# Fitting a minibinder to a DUF3291 protein

How can a small helical protein cover a surface where aromatic rings lie among charged side chains and backbone polar groups? Burying the rings is generally favorable, but any polar group stripped of water needs a new partner. This is the problem posed by a site on the DUF3291 domain-containing protein from Alphaproteobacteria.

Target sequence: MKLAELNVAYAAHDLDSPKMADFMDNLDRVNALAERSPGYVWRLQSDSGNATDISVPDEPNMLPNMSLWDSVGDLGNYVFNTVHARFYERRAEWFKVMKSFHFVMWYVEDGHIPTLAEAMDRLAHLDQHGSSDHAFGWDYVDQSAWRRCAVAAE

The binder has 78 residues and three helices, and it starts as: MEEFERREQELIKELRKIIKKMKKYKDAPNADEVFKKVMKRLGEELNKMNSPKLVSDEALGLAKEILQLYKDFMDSRD

Predicted complex (target, then binder):
């Protein structure tokens, strides 16, 4: 089994706007860092090398970011040990405030590559039912995964 | 911007509460139960962030402190 993760955000401006150019540059750097992280398997991308030109049905301004990891602990180790200060400092320039929970994790069989449609169904399930074996957030993470999240990336 | 800042301050407040509780109860008879509950609470707070892109260095540092406290607690019980 591999861990799938989807997060979504709403862009504050059209991505081809000059106001979004620095966001696009920083995204490439963060994607490269993920690709070098222990336990990284795969990420959603187009020919551009990222996912910003992949449409979310019925959500034209939504930016998907999806990846596969060997474990929840490996994902957590990447997330909690990666510095994203440039995104945070300029968050109001680049993102709209979101009203609802827009992050989900789920397990897939080895060799399965999840689709965006599958990911959106998992997100909807989490939002409607809360964390379960079908779709979960960080509140569903077990003890061994939390210990692994604390280990510094080597 | 004001909503981003409000969410940030709420996150920091909750993470500081978790740290205080972990430090208070780490040697208590019920420490295992307390630490299980606070890690679930940490997960609930992290769900609200959906991405490290929306987390300040201060909030991330507090989350990393919680993770270190948890690791130290679990290591002491091995």
């Amino acid at each position: 089994m591999k861990l799938a993760e989807l997060n979504v955000a709403y862009a504050a401006h059209d991505l081809d706007s000059p106001k979004m150019a620095d966001f696009m540059d920083n995204l490439d750097r963060v994607n490269a860092l993920a690709e070098r992280s222990p336990g990284y398997v795969w990420r959603l991308q187009s020919d551009s090398g990222n996912a910003t030109d992949i449409s979310v049905p019925d959500e034209p301004n939504m930016l998907p970011n999806m990846s596969l990891w060997d474990s929840v602990g490996d994902l957590g180790n990447y997330v909690f040990n990666t510095v994203h200060a440039r995104f945070y400092e300029r968050r109001a320039e680049w993102f709209k405030v979101m009203k609802s929970f827009h992050f989900v994790m789920w397990y897939v069989e080895d060799g399965h590559i999840p689709t965006l449609a599958e990911a959106m169904d998992r997100l909807a399930h989490l939002d409607q039912h809360g964390s379960s074996d079908h779709a979960f957030g960080w509140d569903y993470v077990d003890q061994s995964a939390w210990r692994r999240c604390a280990v510094a990336a080597e | 911007m004001e909503e981003f800042e409000r969410r940030e301050q709420e996150l920091i407040k909750e993470l500081r509460k978790i740290i205080k509780k972990m430090k208070k109860y780490k040697d208590a008879p019920n420490a295992d139960e307390v630490f299980k509950k606070v890690m679930k609470r940490l997960g609930e707070e992290l769900n609200k962030m959906n991405s490290p892109k929306l987390v300040s260095d201060e909030a991330l540092g507090l989350a990393k402190e919680i993770l270190q406290l948890y690791k130290d607690f679990m290591d002491s019980r091995d």

All structures and binding outcomes here are computed predictions, with no experiment behind them. Each trial mutates the running best, which is initially the starting design, and mutations carry forward only when the variant ranks higher.

## Trial 1: Arg7→Leu

True or false: Arg7→Leu is predicted to cost the binder some binding.

Prediction: False; binding is retained. In helix 1, binder Arg7 hydrogen-bonds to the backbone of target Met98, whereas leucine only grazes target Val97. Binder Asn50 picks up a bond to the Met98 backbone, which may compensate.

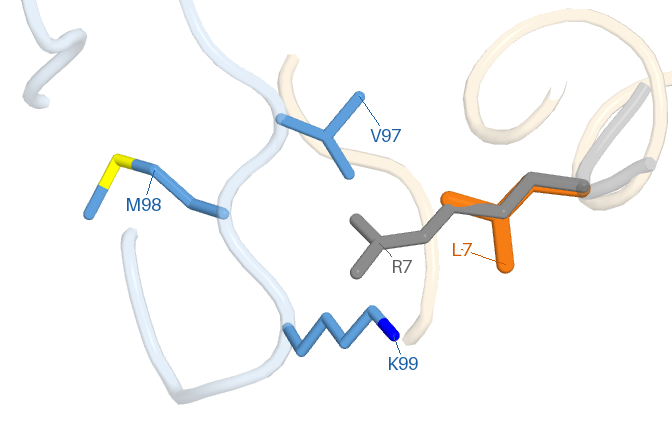
Arg7→Leu, with the old side chain in gray, the new one in orange, and target Val97, Met98 and Lys99 in blue. Throughout, dashed lines are the polar contacts of just the one model drawn; some don't hold up in repeat predictions, and the text doesn't count them.

## Trial 2: Glu44→Tyr

How should Glu44→Tyr rank against the running best in predicted binding?

Prediction: Level with it. Binder Glu44, in helix 2, hardly reaches target Asp139. Tyrosine rests against that residue and removes a negative charge near it, but brings no clear advantage.

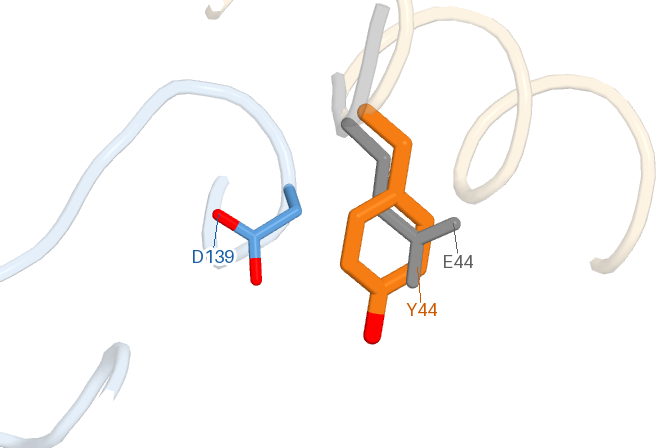
Glu44→Tyr beside target Asp139.

## Trial 3: Gly43→Ile

Suppose Gly43→Ile were present. Would the modelled binding be poorer?

Prediction: Yes, far poorer. Binder Gly43, in helix 2, lies just within reach of target Trp138, Asp139 and Trp146. With isoleucine, the binder cannot be placed reliably on the target. The likely inference is that this close approach leaves no room for a branched side chain.

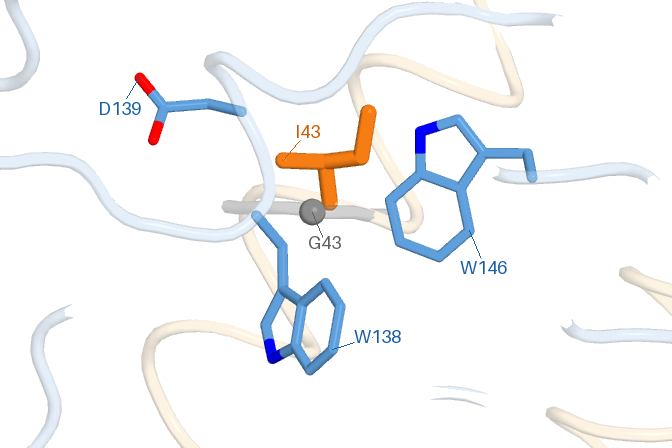
Gly43→Ile with target Trp138, Asp139 and Trp146.

## Trial 4: Lys53→Ala

True or false: Lys53→Ala is expected to weaken binding.

Prediction: False; binding holds. Binder Lys53, in the loop between helices 2 and 3, lies against target Phe87 and shares a backbone hydrogen bond with target Tyr88. Alanine loses that bond but touches target His84 and Phe87, suggesting that the long, charged side chain is dispensable.

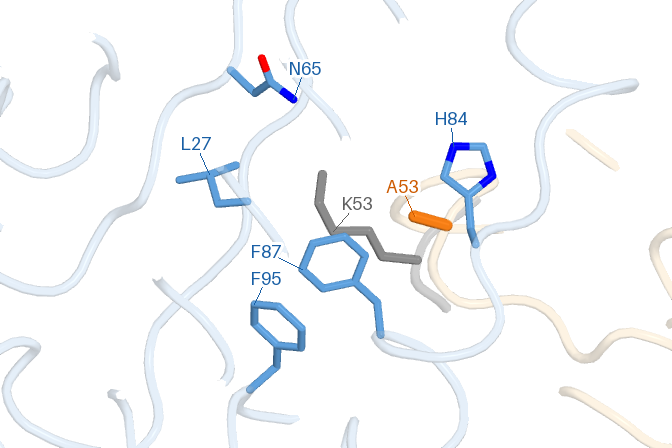
Lys53→Ala with target Leu27, Asn65, His84, Phe87 and Phe95.

## Trial 5: Lys36→Glu + Lys64→His

Where should Lys36→Glu + Lys64→His rank in predicted binding?

Prediction: Below the running best. Binder position 36, in helix 2, only brushes target Gln143 with either side chain. In helix 3, His64 trades lysine's packing against target Phe80 for a hydrogen bond to its backbone. Elsewhere, contacts with target Phe87, Tyr88 and Phe95 disappear. These losses may explain the drop, but neither mutation can be singled out.

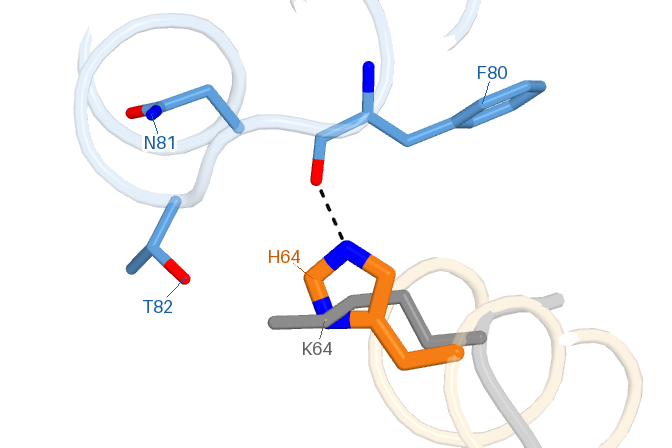
Lys64→His with target Phe80, Asn81 and Thr82.

## Trial 6: Met1→Glu + Ser56→Trp

Suppose the binder carried Met1→Glu + Ser56→Trp. Would its computed binding suffer?

Prediction: Yes, it is poorer. The binder's first residue touches target Ala92 either way. Binder Ser56, in the loop before helix 3, sits against target Tyr88, while tryptophan finds no lasting partner. A bulky ring may fit badly here, although the pair leaves the cause open.

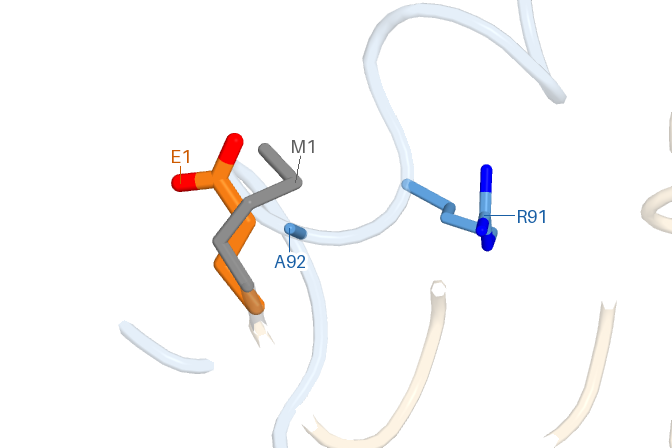
Met1→Glu near target Arg91 and Ala92.

## Trial 7: Gly43→Val + Lys53→Tyr

True or false: Gly43→Val + Lys53→Tyr would cost predicted binding.

Prediction: True, and the loss is large. No dependable arrangement of the complex emerges, so the new contacts are unknown. Valine branches close to the backbone, as isoleucine does, making crowding at binder position 43 plausible again. Tyrosine in the binder's loop could also contribute.

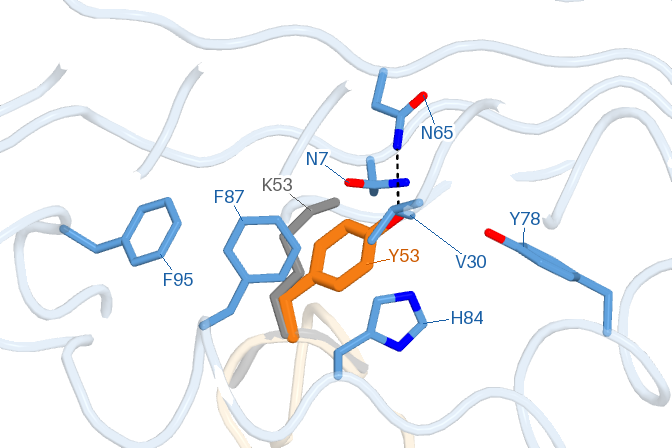
Lys53→Tyr among target residues including Tyr78, His84, Phe87 and Phe95.

## Trial 8: Asn47→Asp + Lys64→Arg

How should Asn47→Asp + Lys64→Arg rank against the running best in modelled binding?

Prediction: Above it, and both mutations carry forward. In helix 2, binder Asn47 already hydrogen-bonds to target Asp139 and the backbone of Trp138. Aspartate bonds to the backbone of both. A carboxylate is a good acceptor for backbone NH groups, which may outweigh the like charge of Asp139.

Binder Arg64 keeps the packing against target Phe80 and adds a bond to its backbone, whereas histidine in trial 5 makes only the bond. Either mutation, or both, could supply the gain.

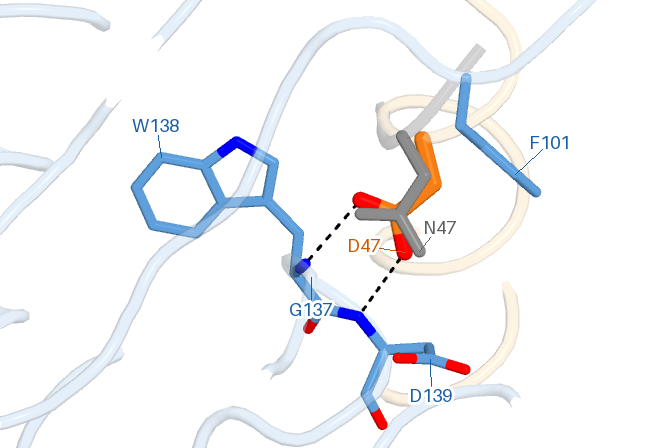
Asn47→Asp with target Phe101, Gly137, Trp138 and Asp139.

## Trial 9: Asn50→Ile

Suppose Asn50→Ile were introduced. Would predicted binding be poorer?

Prediction: No, about as good as before. In the running best, binder loop residue Asn50 only skims the target around Met98 and His102. Isoleucine settles against both, yet this extra nonpolar contact does not lift the design.

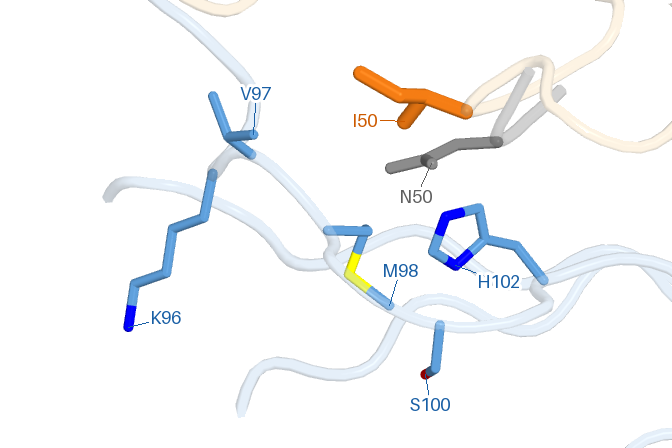
Asn50→Ile with target Lys96, Val97, Met98, Ser100 and His102.

## Trial 10: Lys48→Ile + Leu67→Val

True or false: Lys48→Ile + Leu67→Val is predicted to reduce binding.

Prediction: True, by a wide margin. Binder position 48, in helix 2, has no persistent target contact in either form. Binder Leu67, in helix 3, nestles among target Phe80, Trp146, Cys149 and Ala150, and the shorter valine loses Phe80 and Ala150. An underfilled hydrophobic patch is the likelier cause, though an effect of Ile48 cannot be excluded.

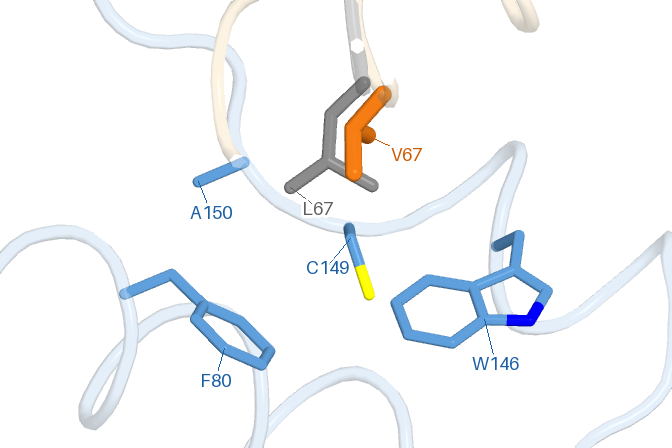
Leu67→Val with target Phe80, Trp146, Cys149 and Ala150.

## Trial 11: Glu5→Ala

Where does Glu5→Ala belong relative to the running best in computed binding?

Prediction: Level with it. Binder Glu5, in helix 1, makes only glancing contact with target Arg91, as does alanine. The opposite charges form no salt bridge here, so there is probably little to lose.

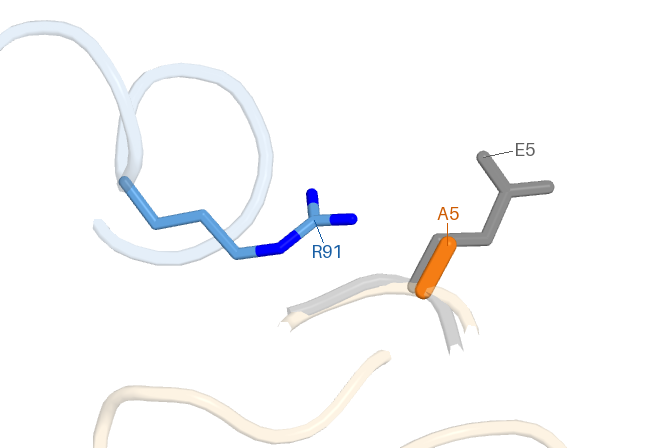
Glu5→Ala near target Arg91.

## Trial 12: Tyr70→Thr

Suppose Tyr70→Thr were present. Would we expect a poorer binder?

Prediction: No, a comparable one. Binder Tyr70, in helix 3, lies across target Gln143, Trp146 and Arg147, while threonine scarcely reaches the first two. Binder Met39 and Met74 gain contact with Gln143, perhaps making up for the missing ring.

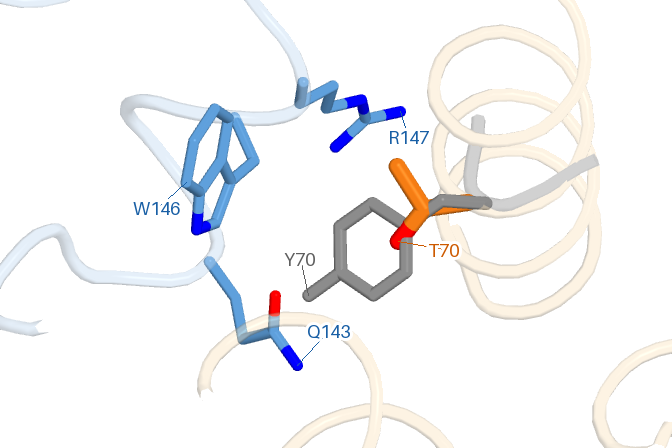
Tyr70→Thr with target Gln143, Trp146 and Arg147.

## Trial 13: Ser56→Glu + Arg64→His

True or false: Ser56→Glu + Arg64→His would cost some modelled binding.

Prediction: True, binding weakens. Binder Glu56 gives up serine's contact with target Tyr88. Binder His64 only grazes target Phe80 and Asn81, losing arginine's packing and hydrogen bond. Either loss could matter. The result echoes trials 5 and 6, but those also involve paired mutations.

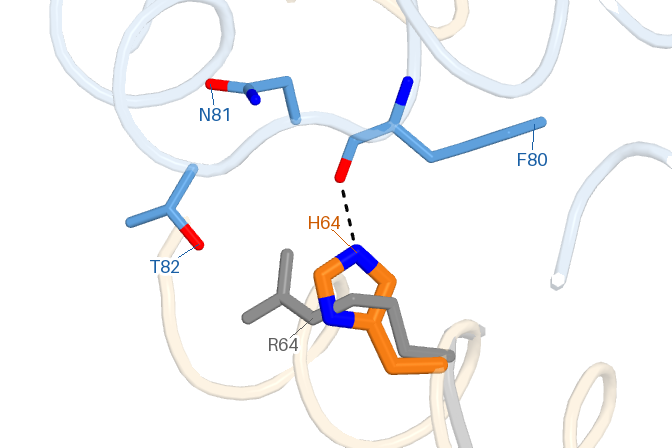
Arg64→His with target Phe80, Asn81 and Thr82.

## Trial 14: Phe4→Ile + Arg64→Met

How should Phe4→Ile + Arg64→Met rank in predicted binding?

Prediction: Far below the running best. Binder Phe4, in helix 1, touches target Arg91, Ala92, Phe95 and Val97; isoleucine keeps only Phe95. Neighboring binder residues Glu3, Arg7 and Glu8 lose contacts too. Methionine at binder position 64 cannot donate arginine's hydrogen bond and lets go of target Phe80. Loosening two separate regions may explain the size of the drop, with each mutation's share unknown.

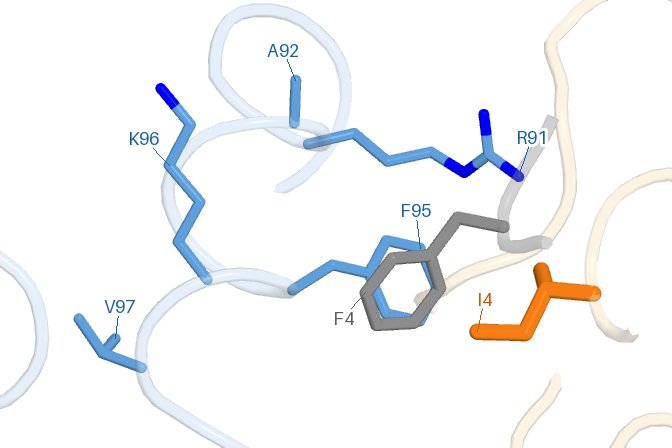
Phe4→Ile with target Arg91, Ala92, Phe95, Lys96 and Val97.

## Trial 15: Glu8→Asp

Suppose the binder carried Glu8→Asp. Would its predicted binding be poorer?

Prediction: No, better, and Asp8 joins the running best. Both acids rest against target Tyr88 from helix 1, so the local contact does not explain the gain. Binder Glu2 acquires a salt bridge with target Arg91, and binder Phe4 exchanges contact with target Ala92 for Lys96. The shorter side chain may let the helix settle differently.

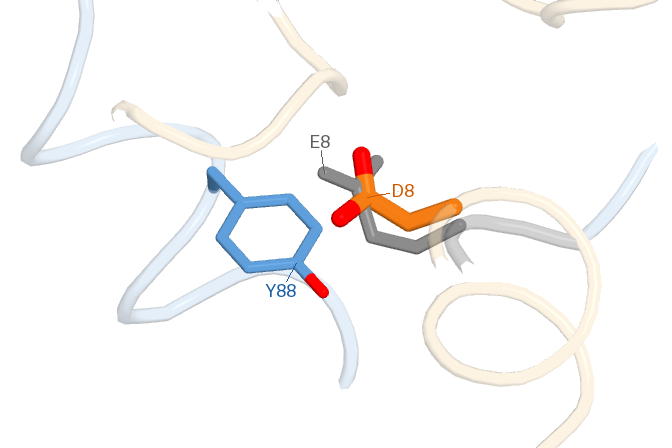
Glu8→Asp beside target Tyr88.

## Trial 16: Ala63→Ile + Tyr70→His

True or false: Ala63→Ile + Tyr70→His is expected to cost binding.

Prediction: False; the design gains binding, and both helix 3 mutations carry forward. Binder Ala63 makes no sustained target contact, but isoleucine reaches target Phe80. Binder His70 preserves tyrosine's contacts with target Gln143, Trp146 and Arg147 and adds a hydrogen bond to Gln143. Better nonpolar coverage and the new bond are both plausible contributors, and this trial cannot separate them.

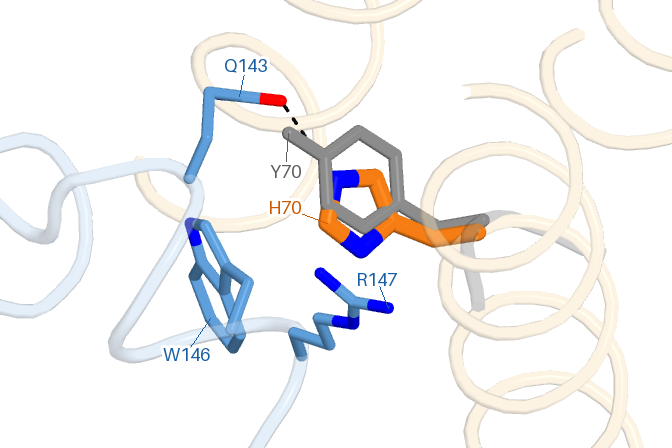
Tyr70→His with target Gln143, Trp146 and Arg147.

## Trial 17: Asp57→Ile

How should Asp57→Ile rank against the running best in computed binding?

Prediction: Below it. At the start of helix 3, binder Asp57 merely brushes target Ala85, while isoleucine presses against target Ala85, Arg86 and Glu89. The salt bridge to target Arg91 passes from binder Glu2 to Asp8, and contacts with target Phe87 and Tyr88 are lost. A nonpolar group among charged neighbors may be poor compensation for that rearrangement.

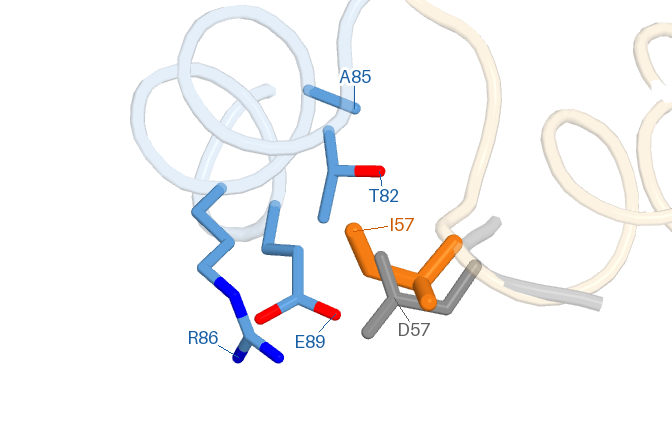
Asp57→Ile with target Thr82, Ala85, Arg86 and Glu89.

## Trial 18: Phe4→Met

Suppose Phe4→Met were present. Would modelled binding be poorer?

Prediction: No, about the same. Binder Phe4 touches target Arg91, Phe95, Lys96 and Val97, and methionine retains only Arg91. Binder Glu5 gains a salt bridge to that arginine, possibly offsetting the loss. The ring thus appears replaceable, which cautions against blaming trial 14 on its removal alone.

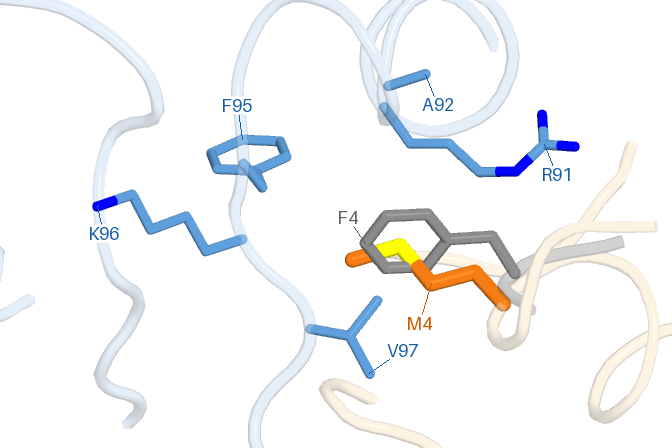
Phe4→Met with target Arg91, Ala92, Phe95, Lys96 and Val97.

## Glu8→Asp + Asn47→Asp + Ala63→Ile + Lys64→Arg + Tyr70→His

The best design overall comes from trial 16 and carries these five mutations. It ranks far above the start in predicted binding, and its interface is modelled with confidence.

Final sequence: MEEFERRDQELIKELRKIIKKMKKYKDAPNADEVFKKVMKRLGEELDKMNSPKLVSDEALGLIREILQLHKDFMDSRD

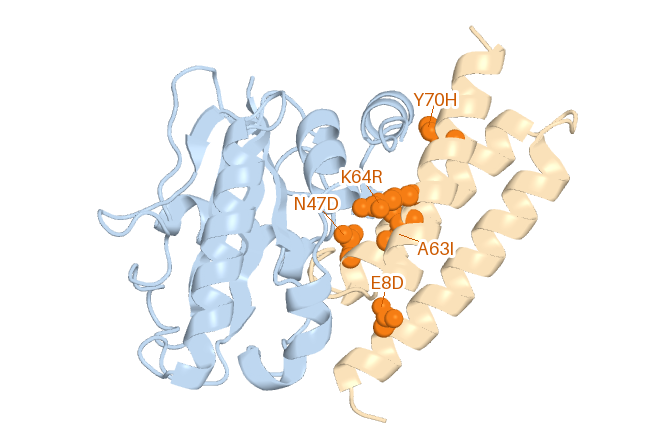
The final complex, with the target in pale blue, the binder in pale orange, and side chains that differ from the start as orange spheres.

## What this target wants from a binder

The predictions favor nonpolar coverage of target Phe80, Trp138 and Trp146, supplied by binder Met39, Leu42, Leu46, Leu60, Ile63 and Leu67. They also favor glycine at binder position 43, where helix 2 passes close to the two tryptophans.

Around this core, the favored design offers hydrogen-bond partners: binder Asp47 for the backbone of target Trp138 and Asp139, binder Arg64 for the backbone of target Phe80, and binder His70 for target Gln143. These three, like Ile63, arrive in pairs of mutations. Only the short acid at binder position 8, beside target Tyr88, improves the prediction on its own.

Binder positions 4, 5, 7, 44, 50, 53 and 70 each tolerate a single substitution, and added contact does not by itself mean better predicted binding. The predictions argue against branched side chains at binder position 43 and isoleucine at 57. With less certainty, because the evidence comes from pairs, they also disfavor shortening Leu67, enlarging Ser56, or placing histidine or methionine at position 64.